Student: The target is a bacterial DUF4440 domain-containing protein, and the site mixes greasy strand residues with polar and charged loops. How does a nanobody cover the first while satisfying the second?
The target is: MKPAASPEDLHKLFVEALNLGDVDALVALYAFDGFLMARSGPARGIRAIRKALSEYVAMKPTIQLTTRRVVQAGDTALLLADWRFHGTTSDGGNVSTSGTSIEVARRQPDGSWCYLIDLPNGLD
The starting nanobody is: EVQLQESGGGLVQAGGSLRLSCAASGRTSSIAAMGWFRQAPGKEREFVAEIILRSGNAYYADSVKGRFTISRDNAKNTVYLQMNSLKPEDTAVYYCAAARKILAPFKYWGQGTQVTVSS

Tutor: That depends on side-chain shape, charge and backbone hydrogen bonds. Every structure and effect here is computed, and none is confirmed by experiment. Numbering runs sequentially along each chain, without an antibody scheme.

Student: True or false: I102L with L103F, in the binder's CDR3, is predicted to favor binding over the start.

Tutor: False; it is predicted to disfavor binding. Originally, I102 lies against target V95 and T97, with a backbone hydrogen bond to T97. L103 nestles against target M59, F85 and T97, with a backbone bond to N121. The variant has no reliable docked arrangement. The ring may crowd that patch, but neither swap is isolated.

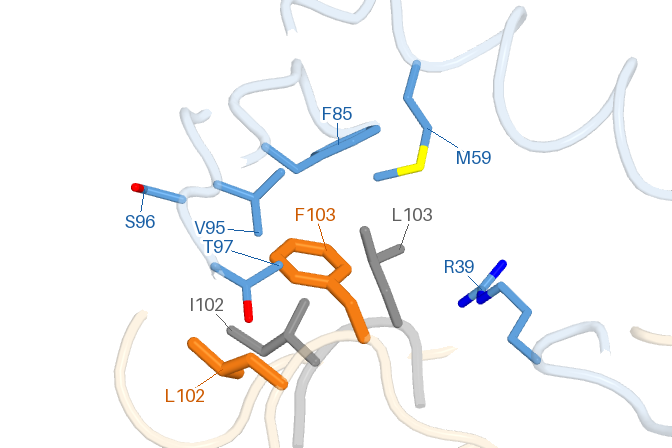
I102L and L103F overlaid on the earlier pose near M59, F85, V95 and T97, with old side chains gray, new ones orange and target residues blue. Here and below, any dashes link polar atoms that lie close in one sampled model; the text counts only contacts that most of the models share.

Student: Explain what E50R, in CDR2, does to predicted binding.

Tutor: It impairs it. Binder E50 forms a salt bridge with target R39. Arginine would put two positive charges together, which probably explains why the placement becomes uncertain.

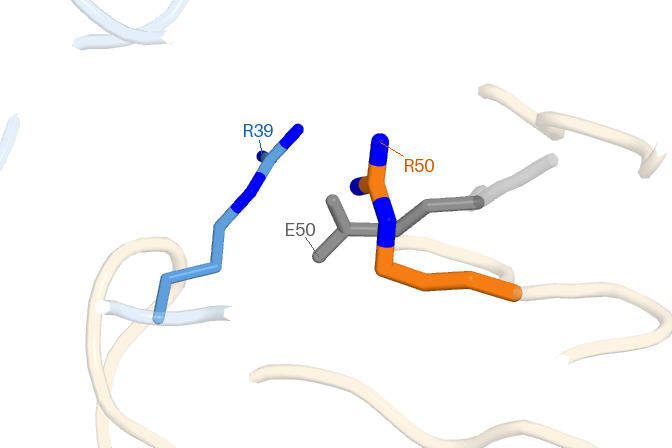
E50R beside target R39.

Student: Does L103G weaken or strengthen predicted binding?

Tutor: It weakens it, and no dependable complex emerges. Glycine removes the side chain covering target M59, F85 and T97, presumably losing hydrophobic burial and loosening the loop.

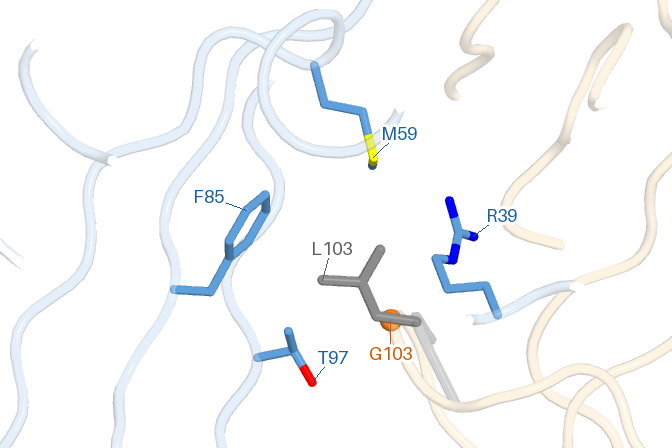
L103G with target R39, M59, F85 and T97.

Student: True or false: L103I is expected to favor binding.

Tutor: False; it is expected to disfavor it, again without a trustworthy fit. Isoleucine matches leucine's size and greasiness but branches nearer the backbone, so the patch around target F85 seems sensitive to shape.

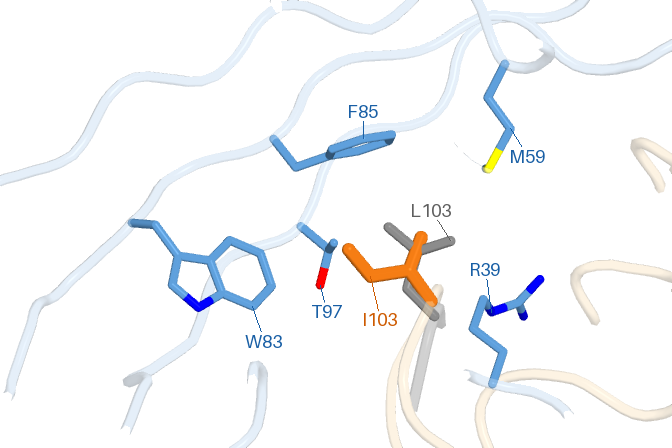
L103I with target M59, W83, F85 and T97.

Student: Explain what Y59R in CDR2, with P105K in CDR3, does to modelled binding.

Tutor: The pair impairs it. Binder Y59 rests on target M59 and T89, and binder P105 on target M37. With both swapped, the docking is unresolved. Positive charges may suit these largely nonpolar contacts poorly, though either swap could be responsible.

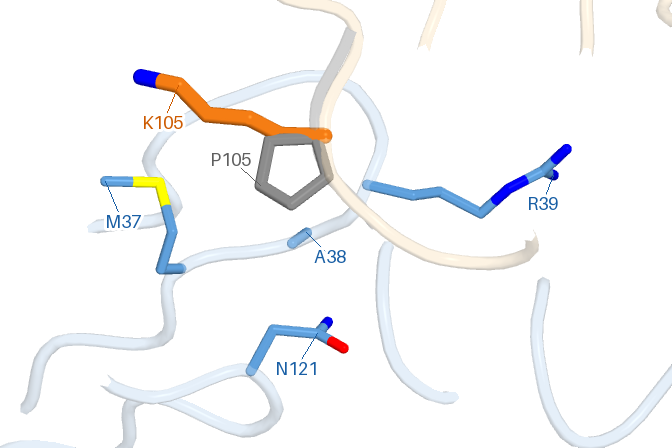
P105K overlaid on the earlier pose near target M37, R39 and N121.

Student: Do I102F and F106E, both in CDR3, weaken or strengthen predicted binding?

Tutor: They weaken it, leaving no convincing placement. Binder F106 makes a backbone-to-backbone hydrogen bond with target R39. Glutamate could keep that bond in principle, so perhaps the lost ring supports the loop, or the bulkier F102 fits badly against target V95 and T97.

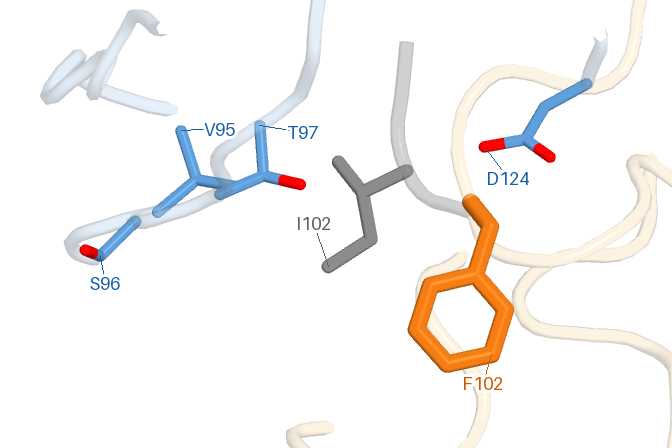
I102F overlaid on the earlier pose near target V95, S96 and T97.

Student: True or false: L103I with F106Y is predicted to favor binding.

Tutor: False; it is predicted to disfavor it. The binder's contacts with target F85 and R39 can no longer be placed with confidence. L103I already does this alone, so adding a hydroxyl to the ring at 106 offers no rescue.

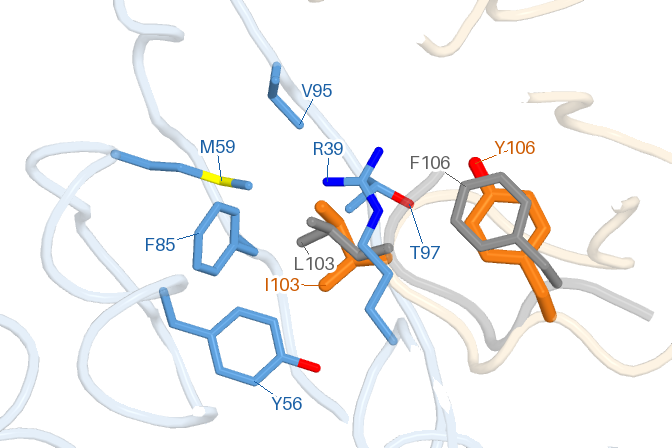
L103I and F106Y with target R39, M59, F85 and T97.

Student: Explain what A104T, in CDR3, does to expected binding together with F106E.

Tutor: They impair it, and the binder finds no clear position. Its A104 only grazes target R39 and N121, so lost packing there explains little. Both variants containing F106E fare worse, but that swap never appears alone.

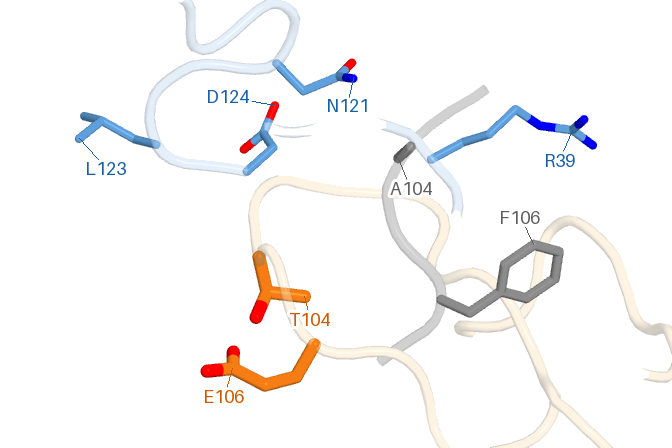
A104T and F106E overlaid on the earlier pose near target R39, N121 and D124.

Student: Does I52F, in CDR2, weaken or strengthen predicted binding?

Tutor: It strengthens it. Binder I52 touches target V95, whereas phenylalanine reaches both V95 and T89. The broad ring plausibly buries more of their methyl-bearing surface. This variant becomes the current lead.

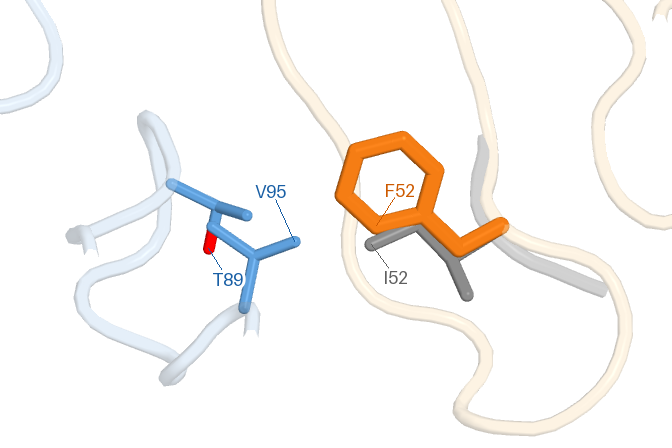
I52F with target T89 and V95.

Student: True or false: against the current lead, F52H with the CDR3 swap K101Q is expected to favor binding.

Tutor: False; it is expected to disfavor it greatly, with no credible docking. Binder K101 hydrogen-bonds to target N121 and the S98 backbone, and in the starting design also pairs with target D124. Glutamine removes its charge, while histidine puts a more polar ring by target V95. Both may contribute.

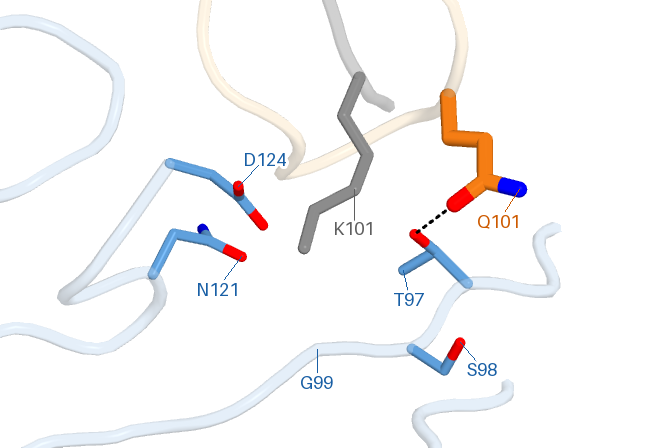
K101Q with target S98, N121 and D124.

Student: Explain what L103V and K107Y, both in CDR3, do to predicted binding.

Tutor: They impair it. Binder V103 retains target M59, F85 and T97, trading R39 for Y56. Binder Y107 keeps lysine's contact with target D124 and adds a hydrogen bond to its backbone. Elsewhere, binder Y59 gains packing on target A58, and F106 on R39. However, binder I102 loses its backbone bond to target T97, and binder N57 its bond to the N94 backbone. Those losses may outweigh the gains.

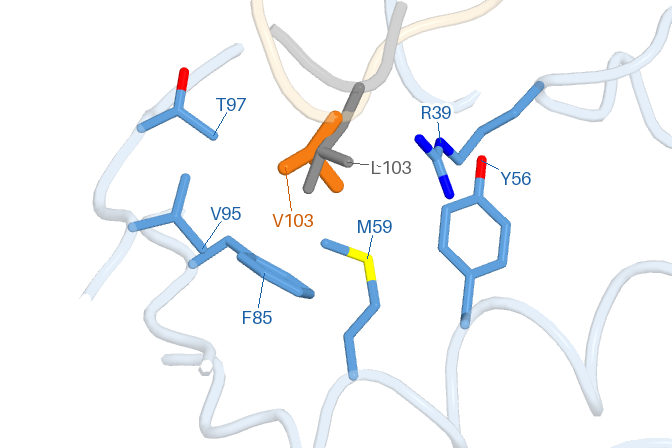
L103V with target Y56, M59, F85 and T97.

Student: Do F52I and A104S weaken or strengthen modelled binding?

Tutor: They weaken it sharply, and the arrangement becomes unreliable. Restoring isoleucine gives up the ring that reaches target T89. Yet the starting design docks with isoleucine and differs only at 104, so serine probably adds harm. Alanine's faint contacts don't show why.

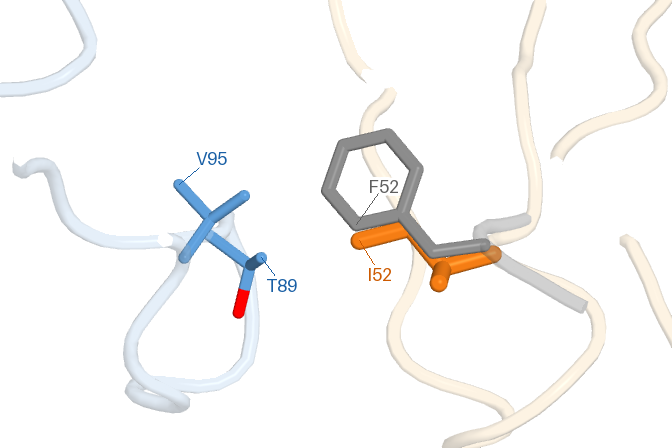
F52I with target T89 and V95.

Student: True or false: E50M is predicted to favor binding.

Tutor: False; it is predicted to disfavor it heavily, leaving no settled complex. Methionine is uncharged and cannot form a salt bridge with target R39. Taken with E50R, this suggests that the acid itself matters.

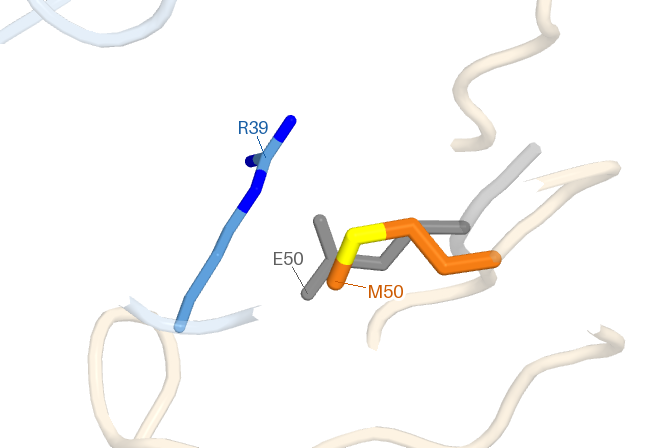
E50M beside target R39.

Student: Explain what E50D with F52H does to expected binding.

Tutor: They impair it. Binder D50 keeps the salt bridge with target R39, and framework F47 gains contact with target S40. But H52 has no consistent partner where phenylalanine covers target T89 and V95. That lost packing is the likelier cause, although the shorter acid may also cost something.

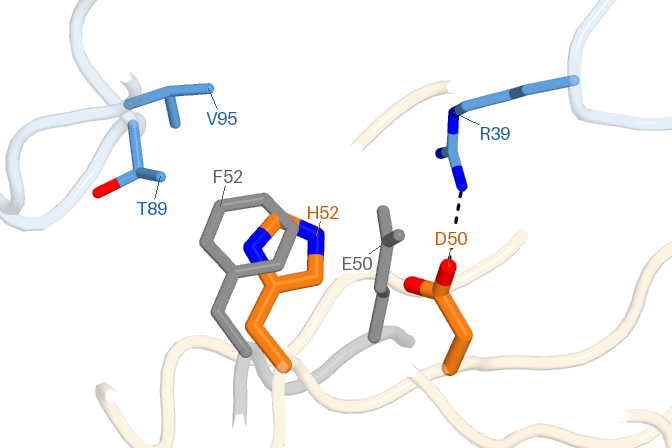
E50D and F52H with target R39, T89 and V95.

Student: Do G56R and A58F, in CDR2, weaken or strengthen predicted binding?

Tutor: They strengthen it. Binder R56, like glycine, merely brushes target D91. Binder F58 keeps the backbone bond with target S90 and trades alanine's backbone bond to D91 for packing on both. Binder N57 now touches and hydrogen-bonds to D91 in place of the N94 backbone, Y59 bonds to the target's A58 backbone, and L103 loses packing on R39. Fuller coverage of the target loop may explain the gain, though neither swap can claim it alone. Both enter the current lead.

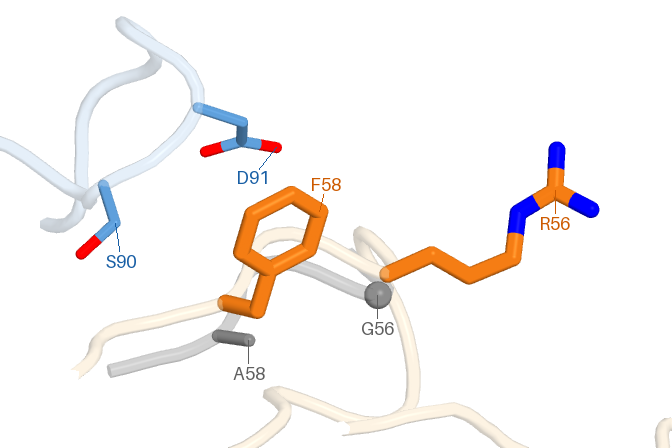
A58F and G56R with target S90 and D91.

Student: True or false: I102L alone is expected to favor binding.

Tutor: False; predicted binding is about the same. Leucine keeps the contact with target V95 and the backbone bond to T97, but loses packing on T97. Binder K107 gains a bond to the target's D124 backbone. Position 102 apparently tolerates either isomer, which casts suspicion on L103F in their earlier pairing. The current lead stays.

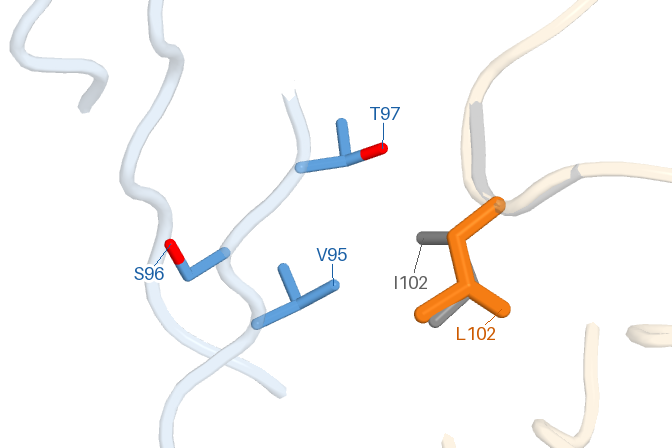
I102L with target V95, S96 and T97.

Student: Explain what I102L with P105Y does to predicted binding.

Tutor: They enhance it. In the current lead, binder P105 sits against target R39 and N121; tyrosine instead lies on M37 and G41. L102 behaves as before, and binder K101 regains a hydrogen bond to target N121. Since I102L alone is neutral, tyrosine probably supplies the gain, its flat ring suiting methionine and the exposed backbone at glycine. Both swaps carry forward.

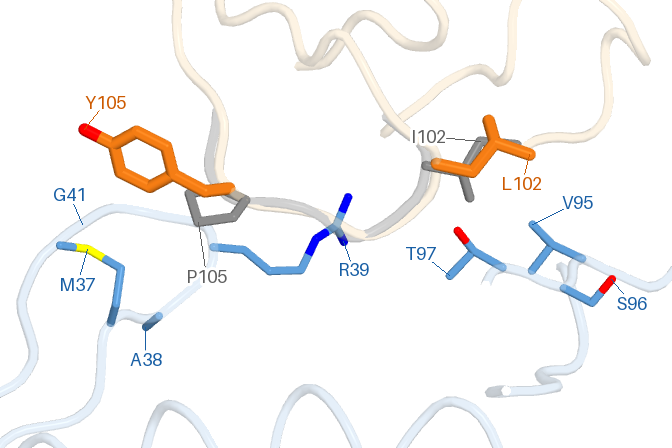
P105Y and I102L with target M37, G41, V95 and T97.

Student: Do L102Q and L103R weaken or strengthen predicted binding?

Tutor: They weaken it severely, with no reliable docking. Binder L102 covers target V95, while L103 covers M59, F85, V95 and T97 and makes a backbone bond to R39. Putting an amide and a charge on this greasy surface, near positive R39, is likely costly. The current lead stands.

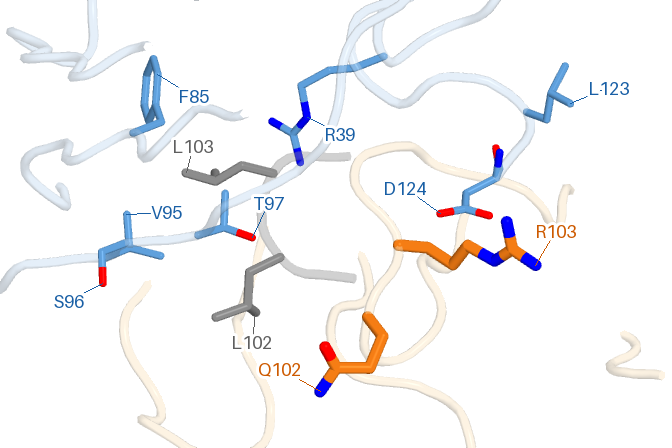
L103R and L102Q overlaid on the earlier pose near target R39, F85, V95 and T97.

Student: Which design is best overall?

Tutor: The one carrying I52F, G56R, A58F, I102L and P105Y. Its predicted binding is far better than the start's, though confidence in its interface is only moderate.
Its sequence is: EVQLQESGGGLVQAGGSLRLSCAASGRTSSIAAMGWFRQAPGKEREFVAEIFLRSRNFYYADSVKGRFTISRDNAKNTVYLQMNSLKPEDTAVYYCAAARKLLAYFKYWGQGTQVTVSS

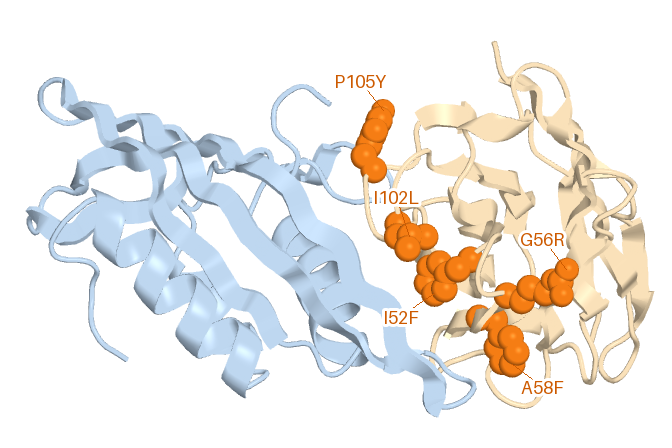
The final complex, with the target pale blue, the binder pale orange and side chains that differ from the start as orange spheres.

Student: What does this target want from a binder?

Tutor: The predictions favor an acid at binder position 50 facing target R39, leucine at 103 on the M59 and F85 patch, and leucine or isoleucine at 102 against V95. They favor aromatic rings at the binder's edges: F52 over target T89 and V95, Y105 over M37 and G41, and F58, so far only alongside R56, against S90 and D91. The best design also keeps backbone bonds to target R39, S90 and T97, and binder K101's bonds to S98 and N121.

The predictions argue against losing the acid at 50, or shrinking or reshaping L103. Less certainly, since the evidence comes from paired swaps, they also disfavor polar or charged replacements at binder positions 52, 59 and 102 through 106, apart from the tyrosine at 105.